# Minibinder mutations against phosphinothricin acetyltransferase

The target is phosphinothricin acetyltransferase from Sebaldella.

Target sequence: MIRSVRLSDAEAIAKIYNYYVKETTVTFETEEIDITEMEKRIKKTLEYGYPFIVHEEEGIVTGYAYVRKWRERISYNNTLETSIYVDKDKKTKGTGKKLYNSLIEKCKKSGVHVLIGVLSHTNTASKKLHKNTGFEKTGHFKEAANKFGKFIDVEFWSLILKAAG

Starting binder sequence: GLTPEEKLEILERELEASEREFERLVREAREGKKLLREFDRLAKKLRNVARRLFAVMQEPGIPPETKRAAERALARKMAAAQRVNRAMAAQ

Computed backbone of the complex, before any changes:
Amino acid sequence: MIRSVRLSDAEAIAKIYNYYVKETTVTFETEEIDITEMEKRIKKTLEYGYPFIVHEEEGIVTGYAYVRKWRERISYNNTLETSIYVDKDKKTKGTGKKLYNSLIEKCKKSGVHVLIGVLSHTNTASKKLHKNTGFEKTGHFKEAANKFGKFIDVEFWSLILKAAG
Amino acid sequence: GLTPEEKLEILERELEASEREFERLVREAREGKKLLREFDRLAKKLRNVARRLFAVMQEPGIPPETKRAAERALARKMAAAQRVNRAMAAQ
Repeated sequence: MIRSVRLSDAEAIAKIYNYYVKETTVTFETEEIDITEMEKRIKKTLEYGYPFIVHEEEGIVTGYAYVRKWRERISYNNTLETSIYVDKDKKTKGTGKKLYNSLIEKCKKSGVHVLIGVLSHTNTASKKLHKNTGFEKTGHFKEAANKFGKFIDVEFWSLILKAAG
Repeated sequence: GLTPEEKLEILERELEASEREFERLVREAREGKKLLREFDRLAKKLRNVARRLFAVMQEPGIPPETKRAAERALARKMAAAQRVNRAMAAQ
């Protein structure tokens, strides 16, 4: 089941996210965040009126997806950056695709023009997800991130949304 | 200081005023005016309302009825923000 986030989801969301922070290059963040910081991020997204959604199975949050401003200048207001994470232990087939398709539809209805995904070049699961939901690779920045003492190439994937009317 | 109920009442009035301002801007945009900055300013006002609603919802000792009313106001603000975002995209 996909639904809008609640502030009470912050603990479950932080637990999902912090695995990726600590163990992977899926996110470029290097330090785990606490529940208060995750609440702050949820509030920030909701303050802008942007979608923040979760996938829930039998009362358990199994994944989440949201968007944020890509860049500050007002001319970029129609372009948002996406984030999506699925619980490593509850990777039901298709959870990521269901979340991303729902996020994309909500953004389309809100007048968003472009979605940007930012990925490690080695993140094959995310690249497959982006390709399968209609994104295309539009950039490759060599060694733009550093994690675990290693420089990592960063890929940009974009989806142009065709507004209704 | 103000009670959570009084804070919520102020925020509800600000939200109503923002909704009226939105309706006015939409009419002016339909007449051909370029109003991106005005919609952006309204979006900033709505973000401020949301921040203050979150603060009310988290006040120690808040009566449950007041917390639920603040949650409803946040949902109303979310809908308004989405309308403003769509209007800005059309500018």

All structures and mutational effects described here come from computational prediction rather than measurement.

Trial 1. The starting design, the initial running best, receives Ala50Val and Phe54Leu in helix 2. Ala50 rests against target Glu47, while Phe54 meets target Leu7, Lys43 and Leu46. The pair is predicted to be severely damaging, and no reliable binding mode emerges. Branched valine may crowd Glu47, or leucine may cover less of the nonpolar patch than the ring does.

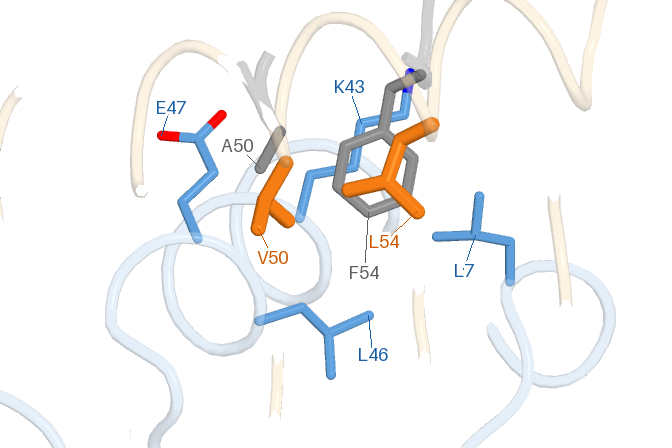
Phe54Leu and Ala50Val beside target Leu7, Lys43, Leu46 and Glu47, with old side chains gray, new ones orange and target residues blue. Only one of the repeated predictions is pictured each time, with dashes for its possible hydrogen bonds; only those that persist from model to model count as bonds in the text.

Trial 2. Leu36Phe in helix 2 accompanies Gln82Asn, Asn85Arg and Arg86Met in helix 3. On the target, Leu36 contacts Ile74, Gln82 grazes Gly49 and Ser110, Asn85 hydrogen-bonds to the Tyr48 backbone, and Arg86 lies against Ser110. The variant ranks far worse, and its placement is uncertain. One possible cause is that long arginine cannot reproduce the short-range bond of Asn85.

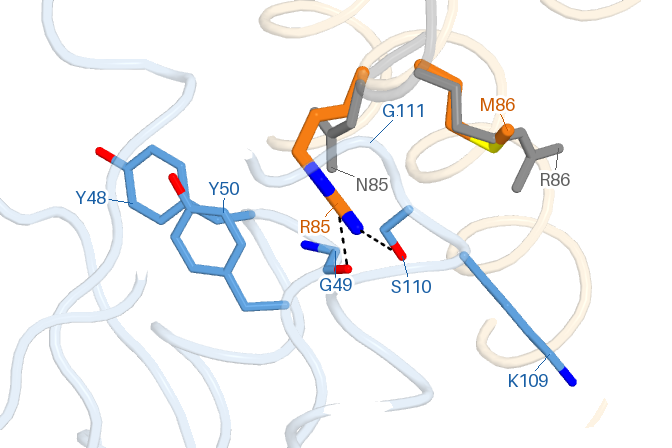
Asn85Arg and Arg86Met near target Tyr48, Gly49 and Ser110.

Trial 3. Phe54Ile, Gln58Lys and Arg86Met alter the ring over target Leu7, Lys43 and Leu46, a hydrogen bond to target Lys43, and the contact with target Ser110. A much weaker binder is expected, with no dependable docking geometry. Lysine at 58 would bring a positive charge toward Lys43, so repulsion may compound the loss of the ring.

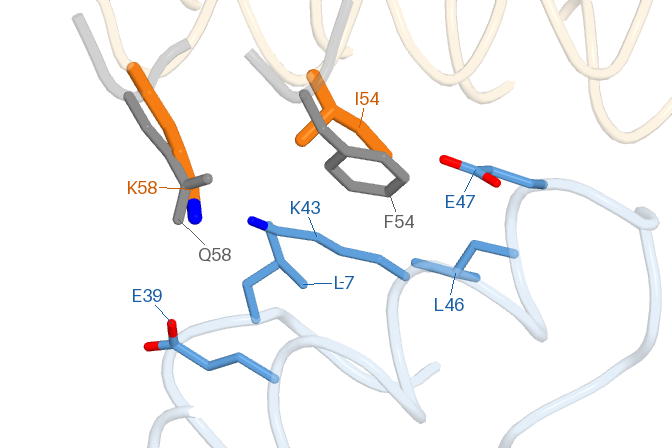
Phe54Ile and Gln58Lys near target Leu7, Lys43 and Leu46.

Trial 4. The mutations are Arg47Phe, Phe54Leu, Gln58Met and Arg86Thr. Binder Arg47 lies along target Glu47 and Tyr48, Phe54 and Gln58 share target Lys43, and Arg86 touches target Ser110. The combination is far inferior by the score, and the complex is poorly defined. Methionine cannot match glutamine's hydrogen bonding, and phenylalanine removes a positive charge beside Glu47; either could contribute.

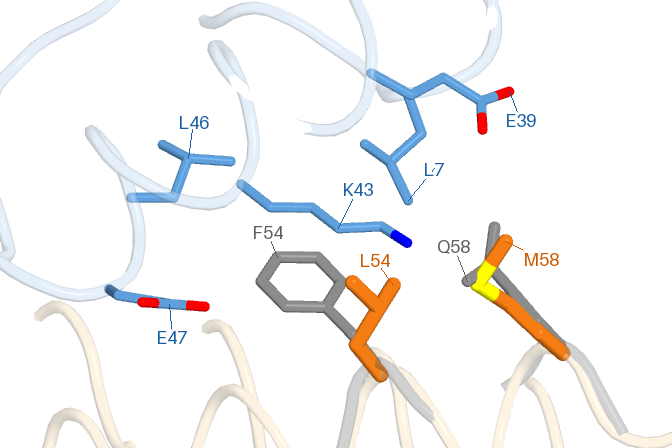
Phe54Leu and Gln58Met, overlaid on the earlier pose, near target Leu7, Lys43 and Leu46.

Trial 5. Phe54Tyr adds a hydroxyl to the ring beside target Leu7 and Leu46, together with Met78Ala, Arg86Ala and Met88Ile. In helix 3, Met78 covers target Leu46 and Gly49, Arg86 meets target Ser110, and Met88 brushes target Asn77. These mutations are predicted to diminish binding sharply, leaving the binder's position unresolved. The alanines probably strip useful surface from helix 3, though the hydroxyl may also interfere.

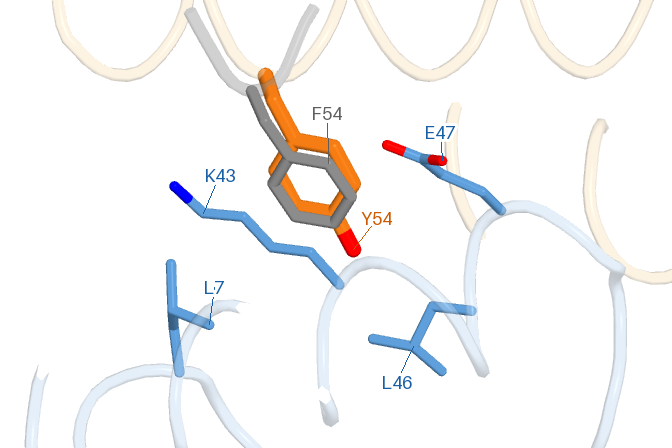
Phe54Tyr beside target Leu7, Lys43, Leu46 and Glu47.

Trial 6. Met78Tyr and Ala81Gln enlarge neighbors on helix 3. Met78 contacts target Leu46 and Gly49, whereas Ala81 only skims target Tyr48 and Gly49. The pair is predicted to be advantageous and becomes the running best. Tyr78 keeps methionine's contacts, reaches target Tyr50 and hydrogen-bonds to its backbone, while Gln81 settles against Tyr48 and Gly49. Binder Lys77 loses its bond to the target Leu46 backbone. Because glycine has no side chain, the loop at Gly49 plausibly offers room for larger residues with polar tips.

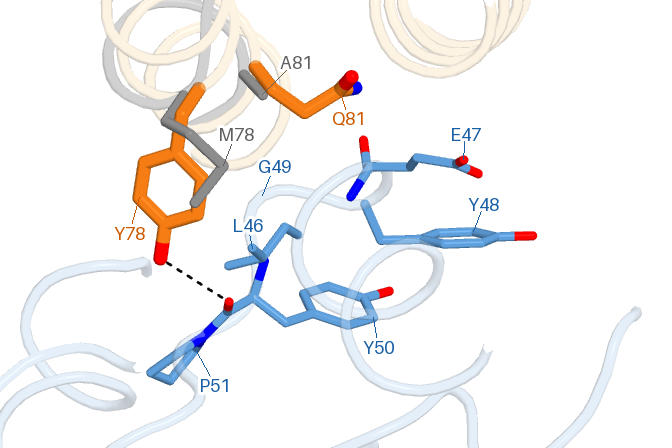
Met78Tyr and Ala81Gln beside target Leu46, Tyr48, Gly49 and Tyr50.

Trial 7. Tyr78Lys and Gln81Ala replace the residues facing the target's Gly49 loop. They come with Asn48Ser and Lys67Arg, at binder positions lacking steady target contact. The design ranks much worse than the running best and cannot be placed with confidence. Giving up both the tyrosine ring and glutamine's reach is the likeliest explanation.

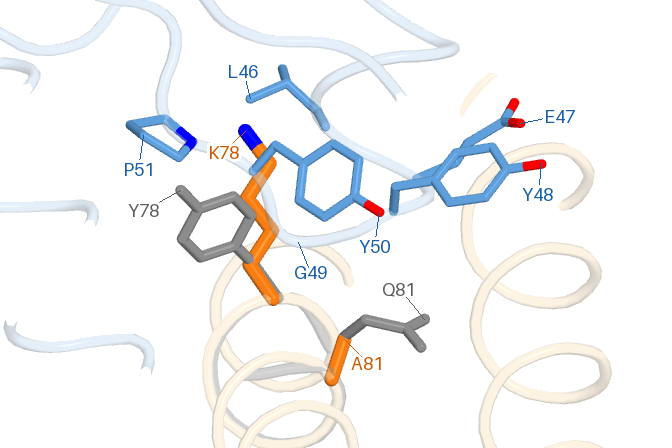
Tyr78Lys and Gln81Ala, overlaid on the earlier pose, near target Leu46, Tyr48, Gly49 and Tyr50.

Trial 8. Leu36Asn, Gln58Glu, Tyr78Trp and Arg86Lys are combined. On the target, Leu36 meets Ile74, Gln58 bonds to Lys43, Tyr78 spans Leu46, Gly49 and Tyr50, and Arg86 touches Ser110. The set is predicted to be strongly damaging. Glu58 forms a salt bridge with Lys43, Lys86 stays against Ser110, and binder Lys77 regains its backbone bond to Leu46. However, Asn36 scarcely reaches Ile74, and Trp78 retains only Gly49, losing the Tyr50 backbone bond. The losses apparently outweigh the gains, suggesting that aromatic bulk alone does not suffice at 78.

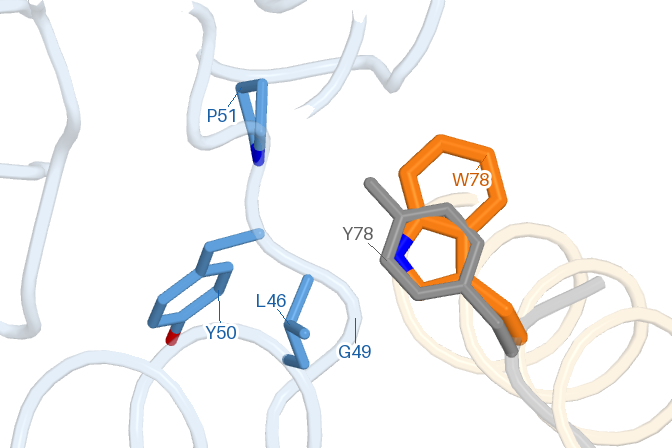
Tyr78Trp near target Leu46, Gly49, Tyr50 and Pro51.

Trial 9. Leu36Asn and Arg86Lys, at the contacts with target Ile74 and Ser110, now join Phe54Gln and Lys77Arg. Phe54 here covers target Leu7, Lys43, Leu46 and Glu47, and Lys77 bonds to the Glu47 backbone. The variant is inferior by the score. Arg77 lies against Glu47 and bonds to the backbones of both Leu46 and Glu47, while Lys86 adds a bond to the target Lys109 backbone. Yet Gln54 keeps only Lys43, Asn36 has little contact with Ile74, and binder Gln58 loses its bond to Lys43. Reduced hydrophobic coverage probably costs more than the new bonds return.

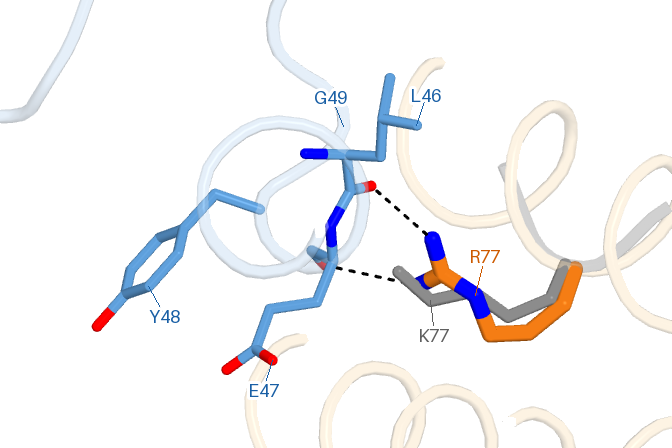
Lys77Arg near target Leu46, Glu47, Tyr48 and Gly49.

Trial 10. Arg47Glu, Lys77Gln and Arg86Leu each remove a positive charge from the binder. Arg47 flanks target Glu47 and Tyr48, Lys77 bonds to the target Glu47 backbone, and Arg86 meets target Ser110. Predicted binding diminishes greatly, and no convincing arrangement is found. Placing a carboxylate beside the target's glutamate, while withdrawing nearby positive charge, is likely to be unfavorable.

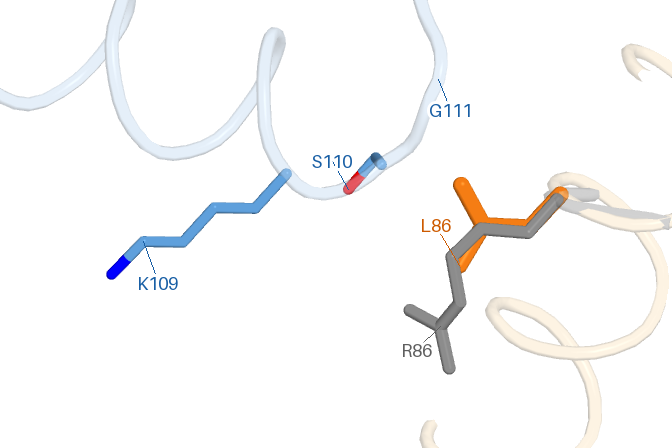
Arg86Leu, overlaid on the earlier pose, near target Lys109, Ser110 and Gly111.

Trial 11. Phe54Tyr is paired with Gln81Phe. Phe54 occupies the target patch around Leu7 and Leu46, and Gln81 rests on target Tyr48 and Gly49. The result is expected to be a far weaker binder, of uncertain orientation. The hydroxyl may lack a partner at 54, or a rigid ring may not fit at 81; the two effects cannot be separated.

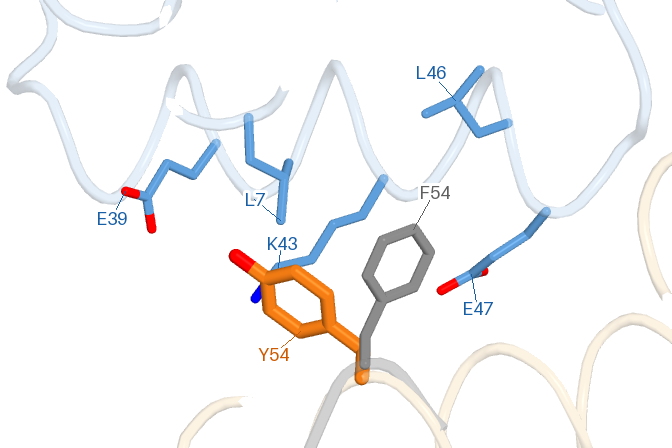
Phe54Tyr, overlaid on the earlier pose, near target Leu7, Lys43, Leu46 and Glu47.

Trial 12. The mutations are Arg51Lys, Lys77Arg, Gln81Arg and Asn85Tyr. Arg51 forms a salt bridge with target Glu47, Lys77 bonds to that residue's backbone, Gln81 meets target Tyr48 and Gly49, and Asn85 bonds to the Tyr48 backbone. This design ranks far worse, without a trustworthy model of the complex. Since Arg77 is accommodated in trial 9, crowding at 81 and 85 or an altered salt bridge seems more likely to be responsible.

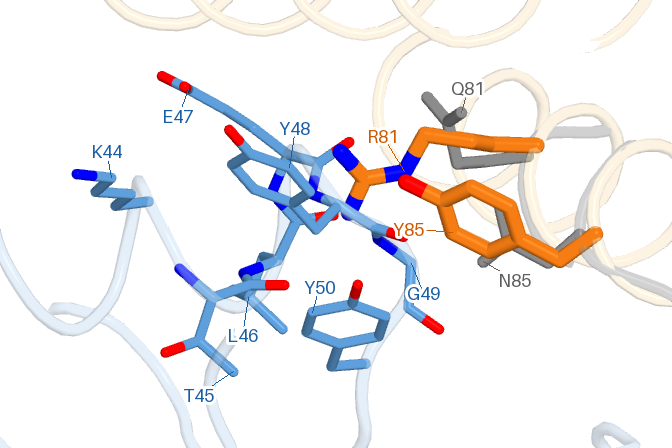
Asn85Tyr and Gln81Arg, overlaid on the earlier pose, near target Glu47, Tyr48, Gly49 and Tyr50.

Trial 13. Arg47Trp and Arg51Lys replace the helix 2 arginines beside target Glu47, while Ala89Gln enlarges a residue touching target Gly111. Together they are predicted to be very damaging, and the binding mode becomes indeterminate. Tryptophan is bulky and uncharged, lysine lacks arginine's broad hydrogen-bonding group, and glutamine may not fit against Gly111. Any of these could account for the loss.

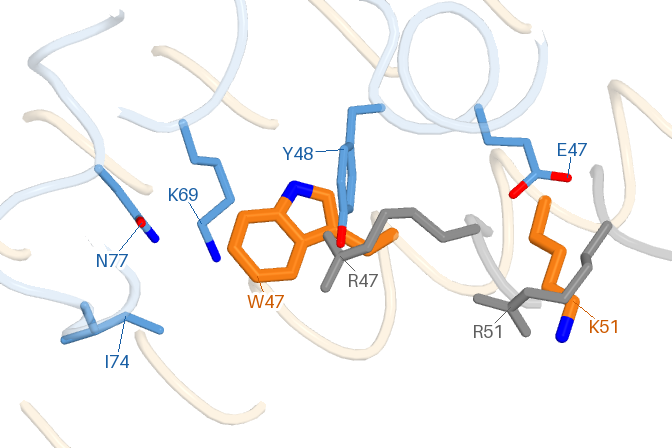
Arg47Trp and Arg51Lys near target Glu47, Tyr48 and Ile74.

Trial 14. Glu9Ala in helix 1 is combined with Leu74Phe and Lys77Arg in helix 3. Neither Glu9 nor binder Leu74 steadily contacts the target, and Lys77 bonds to the target Glu47 backbone. The mutations are predicted to boost binding, and all three enter the running best. Phe74 reaches target Leu46, and Arg77 lies along Glu47 while bonding to the backbones of Leu46 and Glu47. Ala9 stays clear of the target. Extra nonpolar coverage and arginine's ability to bridge neighboring carbonyls plausibly explain the gain, this time with Leu36 and Phe54 intact.

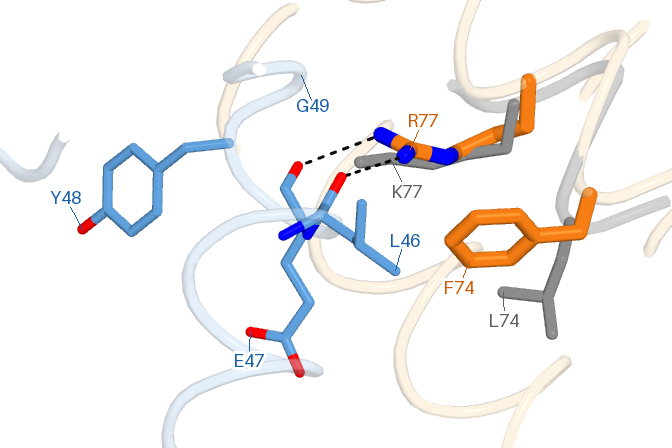
Lys77Arg and Leu74Phe near target Leu46, Glu47, Tyr48 and Gly49.

Trial 15. Arg47Tyr, Tyr78Asn, Asn85Val and Met88Gln are introduced. Arg47 borders target Glu47 and Tyr48, Tyr78 and Asn85 bond to the target backbone at Tyr50 and Tyr48 respectively, and Met88 lightly touches target Asn77. The variant is greatly inferior by the score, and its docking is unreliable. Valine's side chain cannot hydrogen-bond and asparagine is much shorter than tyrosine, so both backbone anchors may be lost.

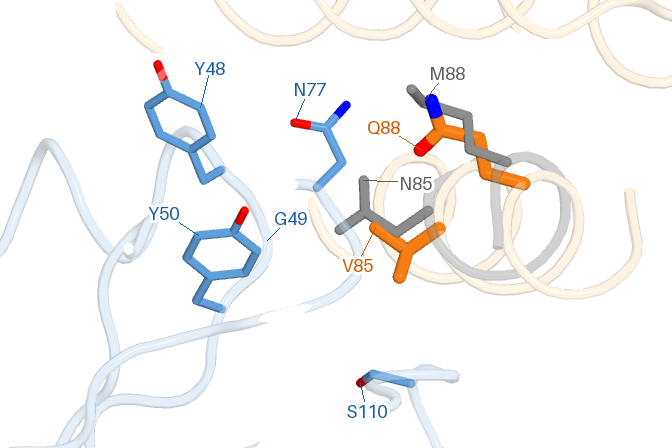
Asn85Val and Met88Gln, overlaid on the earlier pose, near target Tyr48, Gly49 and Asn77.

Trial 16. Ser18Leu and Val26Ala in helix 1 accompany Arg37Leu and Gln58Glu in helix 2. Of the original residues, only Gln58 steadily engages the target, through its hydrogen bond to Lys43. The design ranks better and becomes the running best. Glu58 makes a salt bridge with Lys43, Leu37 grazes target Ile74, and the helix 1 positions remain out of contact. Charge pairing is a reasonable explanation, although it is not isolated here, and the same bridge does not rescue trial 8.

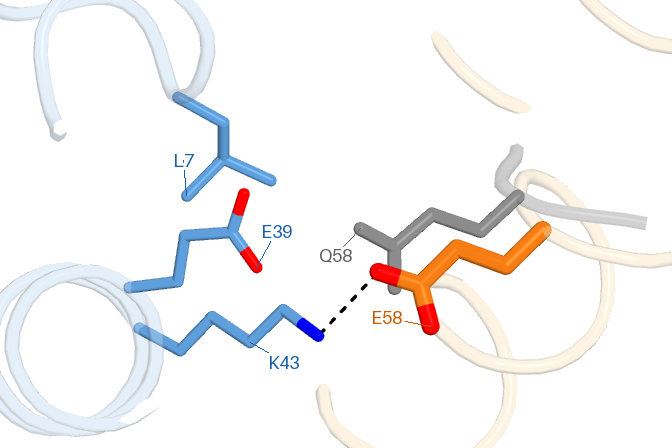
Gln58Glu near target Leu7, Glu39 and Lys43.

The best design overall carries the mutations of trials 6, 14 and 16. It ranks far better than the start, and its interface is predicted with confidence.

Final binder sequence: GLTPEEKLAILERELEALEREFERLAREAREGKKLLLEFDRLAKKLRNVARRLFAVMEEPGIPPETKRAAERAFARRYAAQQRVNRAMAAQ

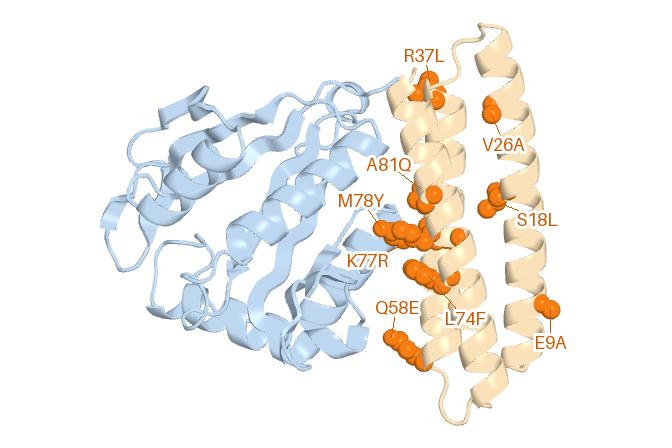
The whole final complex, with the target pale blue, the binder pale orange and side chains that differ from the start as orange spheres.

The predictions favor a binder whose helices 2 and 3 surround the target segment from Lys43 to Tyr50. Nonpolar coverage comes from binder Phe54 over target Leu7 and Lys43, Phe74 over Leu46, and Leu36 against Ile74, which binder Asp40 also touches. The favored charges are complementary: glutamate at 58 for target Lys43, and arginines at 47 and 51 for target Glu47, with a small alanine at 50.

The target's exposed backbone appears to suit hydrogen-bonding side chains of the appropriate reach: Arg77 for Leu46 and Glu47, Tyr78 for Tyr50, and Asn85 for Tyr48. Binder Gln81 and Gln82 lie against target Gly49, while Arg86 and Ala89 meet target Ser110 and Gly111.

The predictions disfavor designs that replace Phe54, Tyr78 or Asn85, remove the arginines around Glu47, make position 36 polar, or set like charges against Lys43 or Glu47. Because every trial combines mutations, these preferences are inferences from groups of changes, and none is established for a single residue.